# Binder substitutions against a Sphingomonas DUF6916 domain-containing protein

This site on the Sphingomonas DUF6916 domain-containing protein mixes exposed valines and aromatic rings with acidic and basic side chains, spread over strands and loops. A binder has to cover the nonpolar surface without leaving the neighboring charges and backbone groups short of partners.

Target sequence: MTALRFSHFIAGTVYTVSSGDQAWPLALDKVQPLSDSGREGGSFRLEFLGPADPVLPQATYSFSNSDATQDIFIVPVGREGGGIRYEAVFY

Starting 90-residue minibinder: LRFLLLISEEDKAIYIVDKKKYGGFAKLYIDENGEVNPFYLNEAIIEMVKEDSKKDSDKVLKAFVEAASKYFSKKEVEKFKEIFIEILSQ

Predicted starting complex, target first:
């Protein structure tokens, strides 16, 4: 219900990302602002690093850590240093 | 219009998103040679922009140029515009 803010996301946080009964660790690597869209809490982008296998297809996944669970739509955008980079956009 | 543009100054990129339905995005960026390329083109996003363009193509293009002009030079905006038009013509 409450809009997620730029400051909610802390680079270095490792999320358990799940779909069905499977889960994978994705580490939040970047949080960057985007131009003003009128959104409460601002618009921003996130980059995650995950395991080299499997490549998670673009979809909404459940992201959880010790504090909260939230659904985030992510897109695989490339391979990097033995892992896969994903991007998400909040607006 | 249904589409919305978001700008990343750090990445020299334009994101195209859907105001009504959260999900994917399309991304265009300026590469190291100063050329604009698509980085990622979500099909649903592109079709949504095409639907807006069918209703009023001049309004769509004007909105794109106006948003991009706030953050990019005239030369850069023209290159973004060229690629945007090309994508919509496919």
């Amino acid at each position: 219900m409450t809009a997620l803010r730029f400051s909610h996301f802390i680079a270095g946080t490792v999320y358990t990302v799940s779909s069905g009964d499977q889960a994978w660790p994705l580490a939040l690597d970047k949080v960057q602002p985007l131009s003003d869209s009128g959104r409460e809490g601002g618009s921003f982008r996130l980059e995650f690093l995950g395991p080299a296998d499997p490549v998670l297809p673009q979809a909404t996944y459940s992201f959880s850590n010790s504090d909260a669970t939230q659904d985030i739509f992510i897109v695989p955008v490339g391979r990097e240093g033995g892992g896969i980079r994903y991007e998400a956009v909040f607006y | 219009l249904r589409f919305l543009l978001l700008i990343s100054e750090e990445d020299k990129a334009i994101y195209i998103v859907d105001k009504k339905k959260y999900g994917g995005f399309a991304k265009l960026y300026i590469d190291e040679n100063g050329e604009v390329n698509p980085f990622y083109l979500n099909e649903a996003i592109i079709e949504m922009v095409k639907e807006d363009s069918k209703k009023d193509s001049d309004k769509v293009l004007k909105a794109f140029v106006e948003a991009a002009s706030k953050y990019f030079s005239k030369k850069e905006v023209e290159k973004f515009k060229e690629i945007f038009i090309e994508i919509l013509s496919q």

All structures and binding changes here are computed, not measured. Each variant is built on and compared with the reference, the best design so far. Residues belong to the binder unless marked as the target's.

## 1. Y15E+F25L+Y40W

Y15 lies against target L34, R45, E87 and V89, hydrogen bonding to the charged pair. F25 covers target V75, E87 and V89, while Y40 touches target V75 and hydrogen bonds to target Q58. The combination is predicted to be strongly deleterious, and no reliable pose emerges. Losing aromatic surface and placing an acid near target E87 are plausible causes, but cannot be separated.

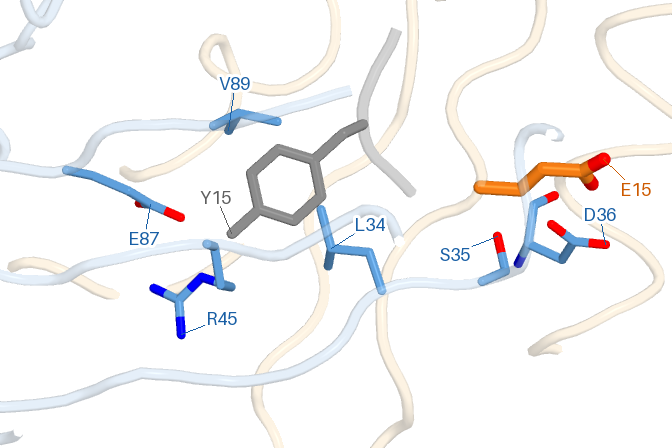
Y15E overlaid on the reference pose, old side chain gray and new orange, with target L34, R45, E87 and V89 in blue. Dashes in these pictures mark polar contacts in a single prediction; the discussion ignores those that don't recur across predictions.

## 2. L4A

L4, in the first strand, rests on target S37. Shortening it is predicted to be neutral. Alanine makes no lasting contact, but G23 gains a backbone hydrogen bond to target Y91 and F25 reaches target F73 and A88, which may compensate.

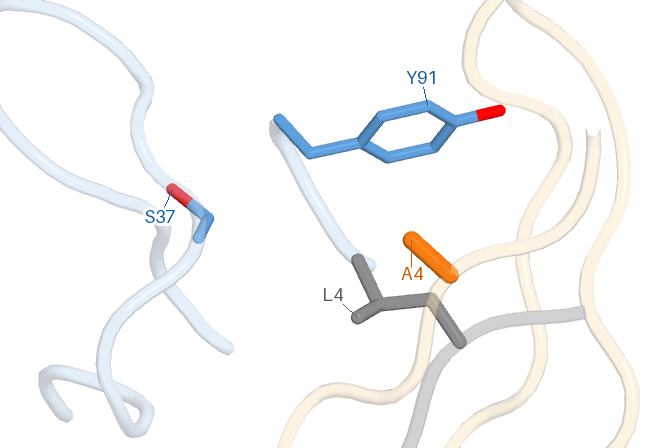
L4A beside target S37 and Y91.

## 3. D11Y+Y15W

Loop residue D11 forms a salt bridge with target R45, close to the like charge of target E47. Y15 hydrogen bonds to target R45 and E87. Predicted affinity decreases sharply. The binder cannot be placed with confidence, perhaps because both substitutions disturb the polar network around target R45.

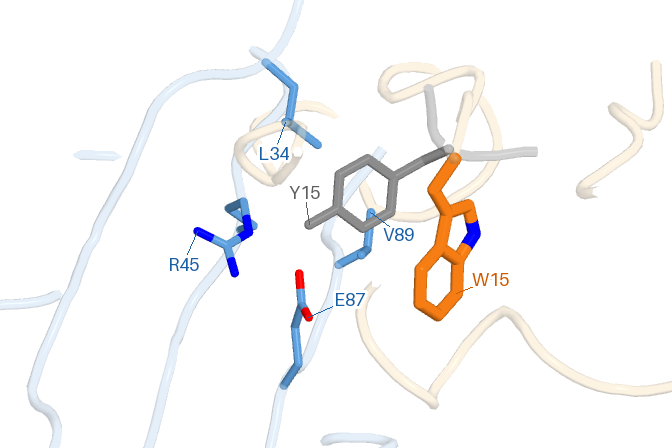
Y15W overlaid on the reference pose, with target L34, R45, E87 and V89.

## 4. I7T+D18I+G24W

I7 packs against target S35 and pairs with its backbone. The backbone of D18 hydrogen bonds to target Y91, and G24 grazes target F73. The calculation strongly disfavors this variant and leaves its pose uncertain. Backbone bonds can survive a side-chain change, so altered strand packing or a crowded loop may be responsible.

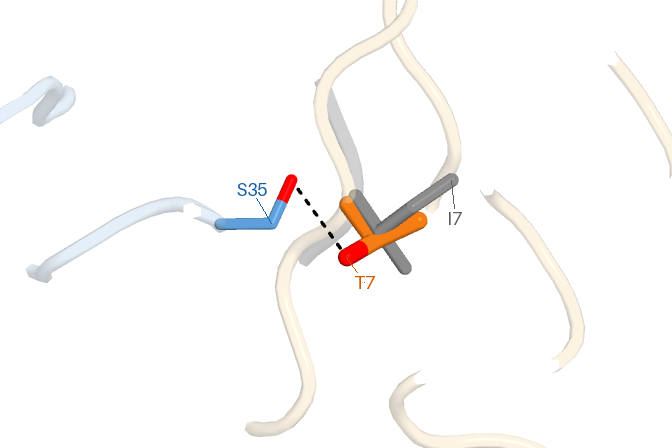
I7T next to target S35.

## 5. L5D+Y40E

L5 only brushes target S35, whereas Y40 engages target Q58 and V75. The pair comes out far behind in the prediction, without a dependable pose. Aspartate may destabilize the first strand, and glutamate is probably a poor cover for valine.

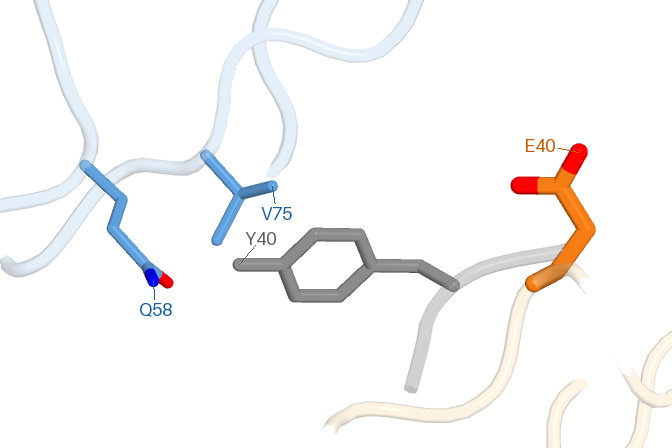
Y40E overlaid on the reference pose, near target Q58 and V75.

## 6. V17I+Y40F

V17, in the second strand, sits against target Y91, and Y40 hydrogen bonds to target Q58 beside target V75. Together the substitutions are predicted to impair binding. Both keep their packing and G23 gains a backbone bond to target Y91, but phenylalanine has no hydroxyl for target Q58. That loss or the extra bulk of I17 could explain the result.

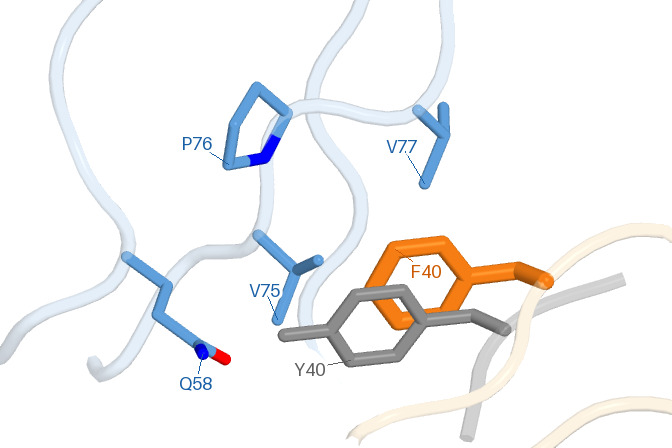
Y40F with target Q58, V75, P76 and V77.

## 7. V17W

Here only V17, the compact neighbor of target Y91, changes. Predicted affinity drops steeply, and no trustworthy pose remains. The space beside the target's ring probably cannot hold an indole. The starting design is still the reference.

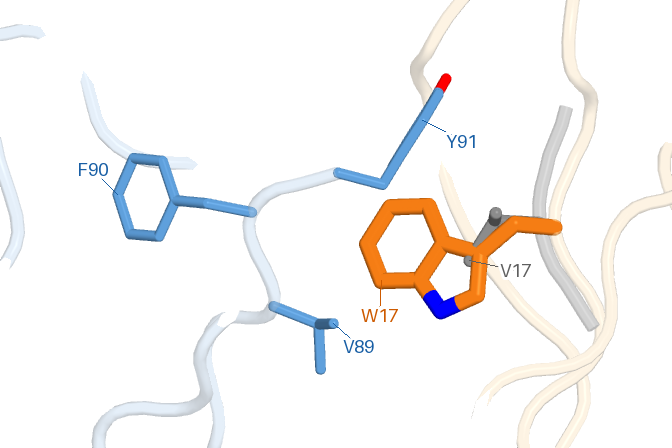
V17W near target V89, F90 and Y91.

## 8. S8D+Y22H

S8 lies at the edge of contact with target Q32, L34 and R45. Y22 leans on target F73 and Y91 and hydrogen bonds to the backbone of target V89. This variant comes out ahead in the prediction and becomes the reference.

D8 forms a salt bridge with target R45, hydrogen bonds to target Q32 and packs against target Q32 and L34. H22 contacts target Y91 and bonds to its backbone. Giving the arginine another acidic partner is a likely benefit, though neither substitution is tested alone.

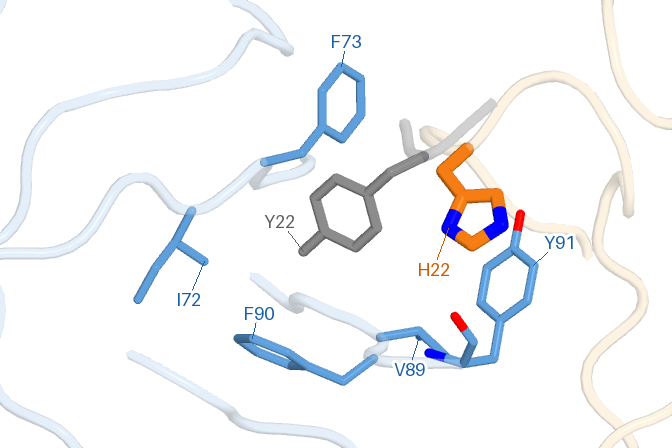
Y22H among target F73, V89 and Y91.

## 9. A67K

A67, in the second helix, has no stable target contact. Lysine is neutral in the prediction and is not kept. It hydrogen bonds to the backbone of target D36, while Y40 loses contact with target V77. A peripheral bond from a flexible side chain may be worth little.

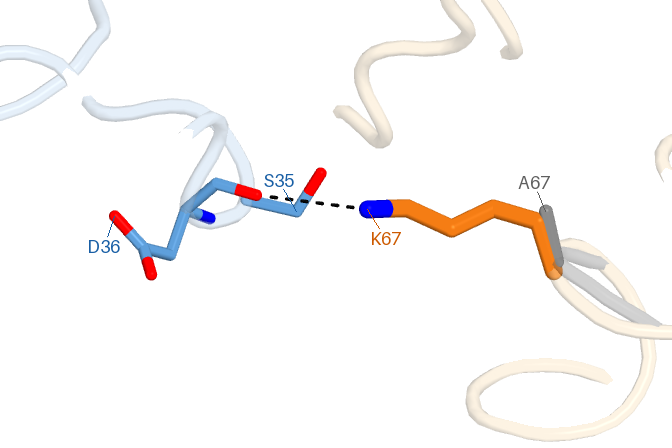
A67K near target S35 and D36.

## 10. G23S

G23 sits in a loop that skims target F73 and Y91. Serine is disfavored by the calculation. It packs against target F73, but D8 loses its hydrogen bond to target Q32, suggesting that even a small side chain here shifts the binder's seating.

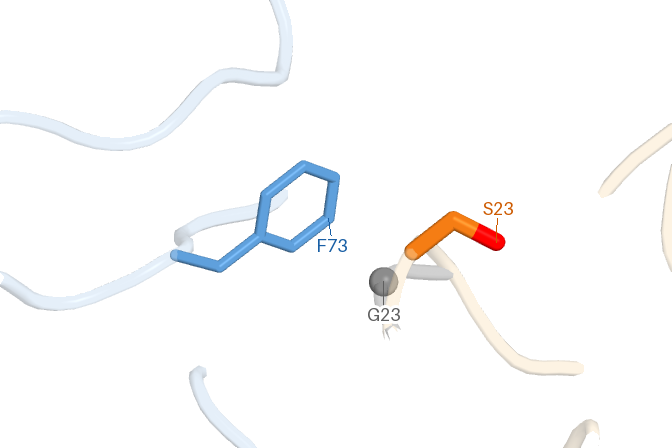
G23S beside target F73.

## 11. K21G

K21, in the same loop, makes only glancing contact with target Y91. Removing its side chain is predicted to be beneficial, and the substitution is carried forward. The G21 backbone hydrogen bonds to target Y91, while H22 gives up its bond and packing there. Glycine may let the loop adopt a less strained conformation.

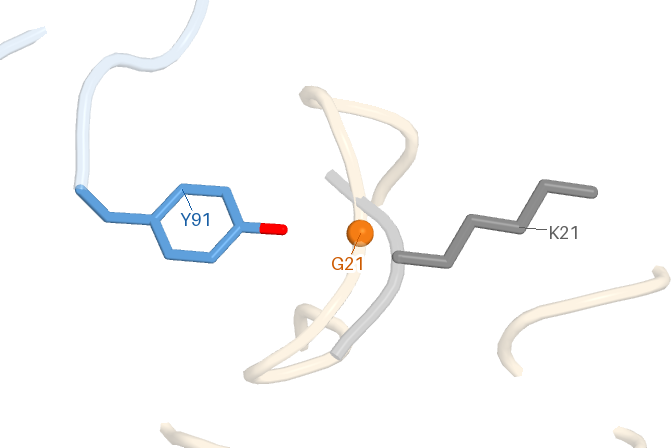
K21G next to target Y91.

## 12. F3L+K27Y+F39G

F3 has no persistent target contact. K27 forms a salt bridge with target E87 but lies near the positive target R45, and F39 rests on target V77. Predicted affinity increases, so all three substitutions enter the reference.

L3 and G39 make no steady contact, and Y27 just grazes target E87. Elsewhere, F25 reaches target V77, L4 meets target Y91 and E10 hydrogen bonds to target Q32. Y15 loses packing against target L34 and E87, and G21 loses its bond to target Y91. Relief of repulsion from target R45 may contribute, as may the repacking, but no single substitution can be credited.

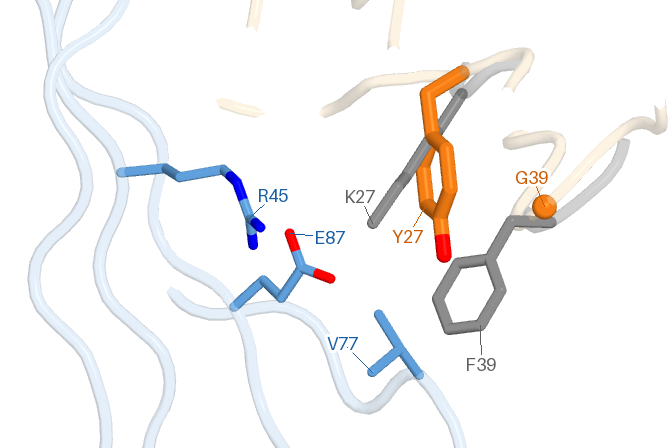
K27Y+F39G with target R45, V77 and E87.

## 13. L5S+K19R+Y71N

L5 and K19 lightly touch target S35 and Y91, respectively, and Y71 packs against target S35. The set is predicted to impair binding severely. S5 and R19 remain marginal, and N71 loses contact. The L4 contact with target Y91, the H22 contact with target F73 and the E10 bond to target Q32 disappear, although G23 bonds to target Y91. As in variant 5, a polar residue at position 5 may unsettle the first strand.

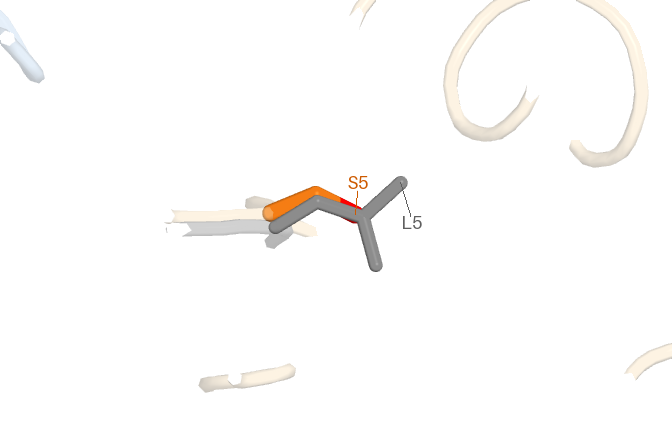
L5S, with no target residue near enough to draw.

## 14. Y71K

Y71 reaches from the second helix to target S35. With lysine, predicted affinity is essentially unchanged. The contact vanishes, so it appears dispensable and is unlikely to explain variant 13 by itself.

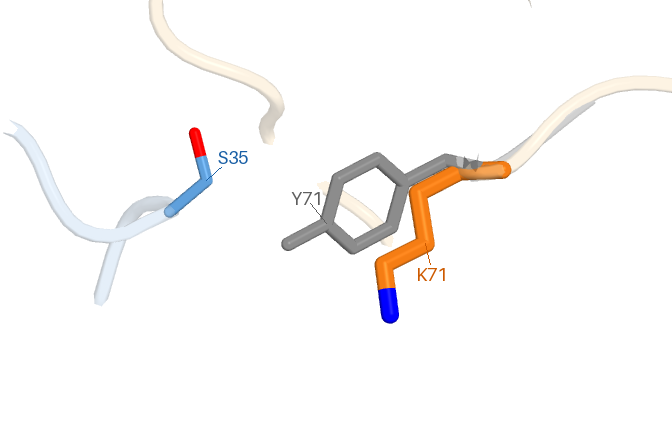
Y71K near target S35.

## 15. N42D

Loop residue N42 hydrogen bonds to target Q58. The variant comes out level in the prediction. Aspartate keeps the bond, probably because either side chain can accept it from glutamine.

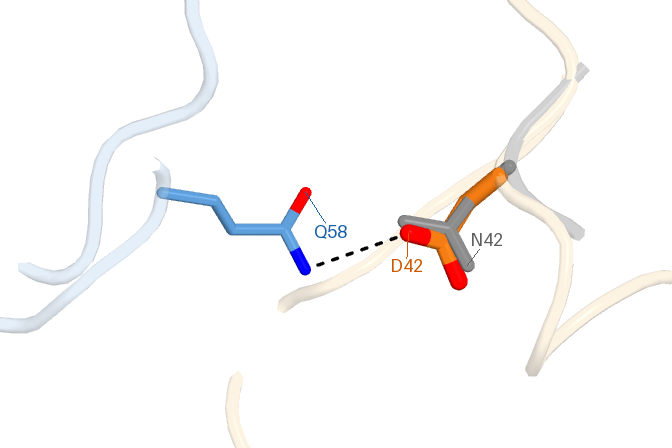
N42D beside target Q58.

## 16. E10K+Y27D+Y71F

E10 touches and hydrogen bonds to target Q32, Y27 skims target E87, and Y71 meets target S35. The calculation finds the combination neutral. K10 retains packing without the bond, D27 has no stable contact, and F71 still meets target S35. These positions seem tolerant, although opposing effects could cancel.

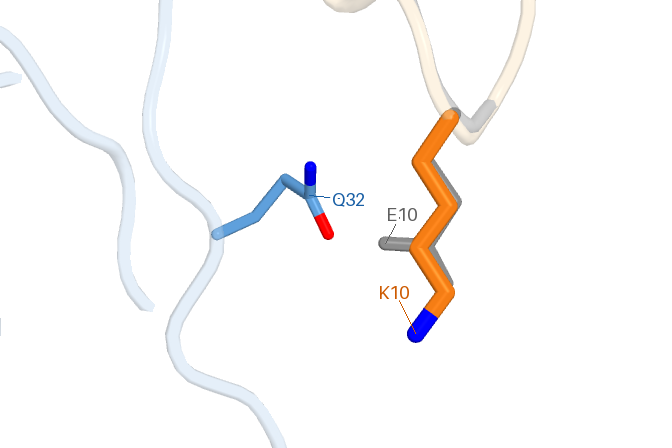
E10K next to target Q32.

## 17. E10D+G21D+Y27K

E10 bonds to target Q32, while G21 and Y27 only brush target Y91 and E87, respectively. This variant falls far behind in the prediction. Direct contacts do not explain it, since all three positions keep theirs. H22 moves from target F73 to target Y91, F25 leaves target V77, and Y40 bonds to target Q58. Lost loop flexibility or the return of positive charge near target R45 may be to blame.

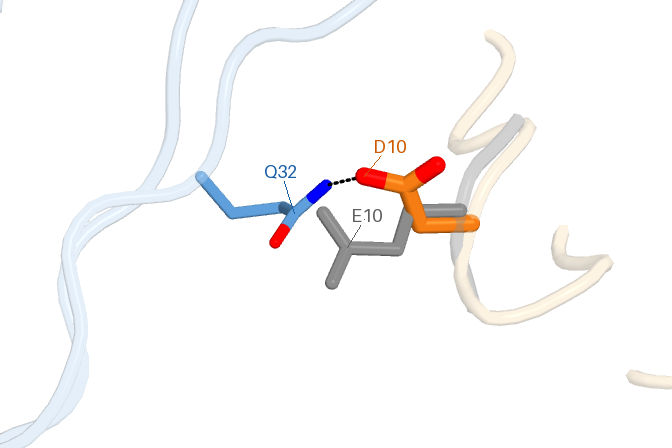
E10D next to target Q32.

## 18. D11G+D18L

In this reference D11 forms salt bridges with target K30 and R45, and the D18 backbone bonds to target Y91. Replacing both is predicted to be highly deleterious, with no well-defined pose. The missing salt bridges are a plausible cause, but a hydrophobic residue at position 18 also features in variant 4.

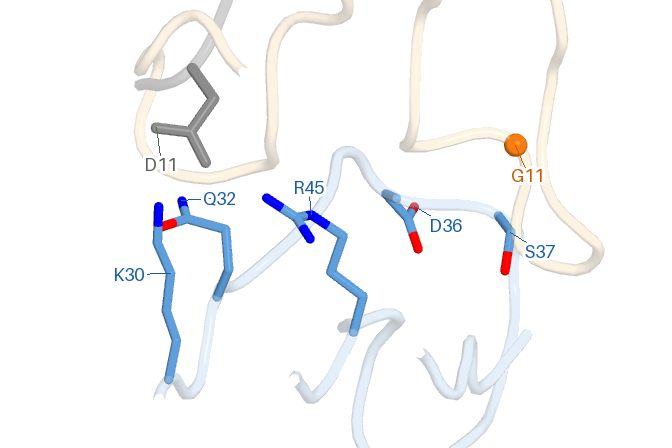
D11G overlaid on the reference pose, with target K30, Q32 and R45.

## 19. Y40F

Y40 now lies on target V75 and V77 without bonding to target Q58. Removing its hydroxyl is predicted to be neutral, and the reference stands. F40 keeps both valine contacts, so the ring seems sufficient here. Variant 6 differs in having a hydrogen bond to lose and in also carrying V17I.

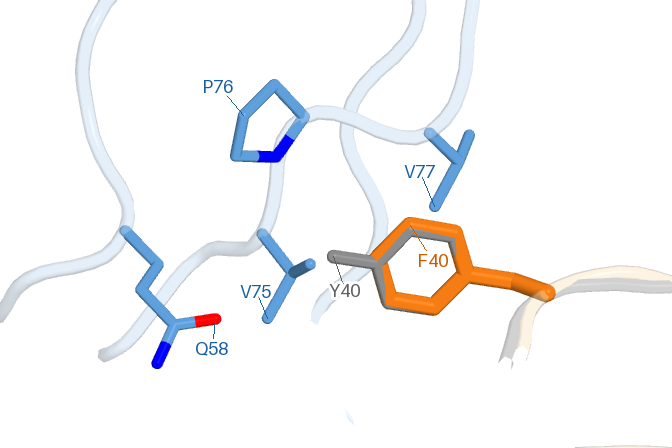
Y40F against target V75 and V77, with target Q58 and P76.

## What the target wants from a binder

The best design is variant 12, which carries F3L+S8D+K21G+Y22H+K27Y+F39G. It comes out far ahead of the start in the prediction, with a confidently modelled interface.

Final sequence: LRLLLLIDEEDKAIYIVDKKGHGGFAYLYIDENGEVNPGYLNEAIIEMVKEDSKKDSDKVLKAFVEAASKYFSKKEVEKFKEIFIEILSQ

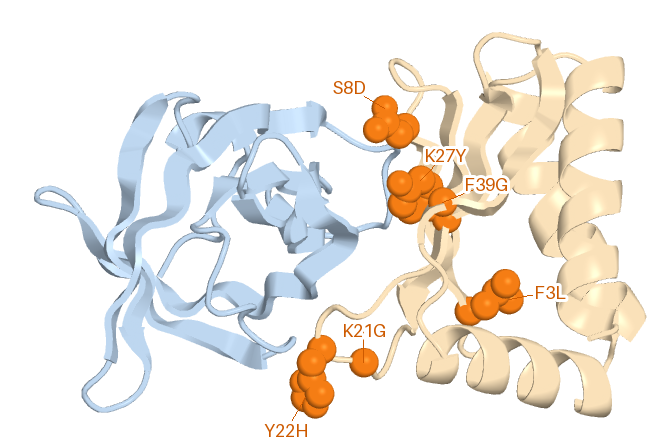
The final complex, target pale blue and binder pale orange, with substituted side chains as orange spheres.

The predictions favor acids at binder positions 8 and 11, facing the patch formed by target K30, Q32 and R45, and tyrosine at 15 to bridge target R45 and E87. Aromatic rings at 25 and 40 cover target V75 and V77, H22 meets target F73, and the backbones of I7 and D18 bond to target S35 and Y91. Much of this evidence comes from combined substitutions. Single substitutions support a compact residue at 17 and glycines at 21 and 23, and suggest latitude at 4, 42, 67 and 71.

The calculation disfavors tryptophan at 17 and serine at 23. Less certainly, it argues against polar residues at 5, hydrophobic residues at 18, lysine at 27, and replacing D11 or Y15.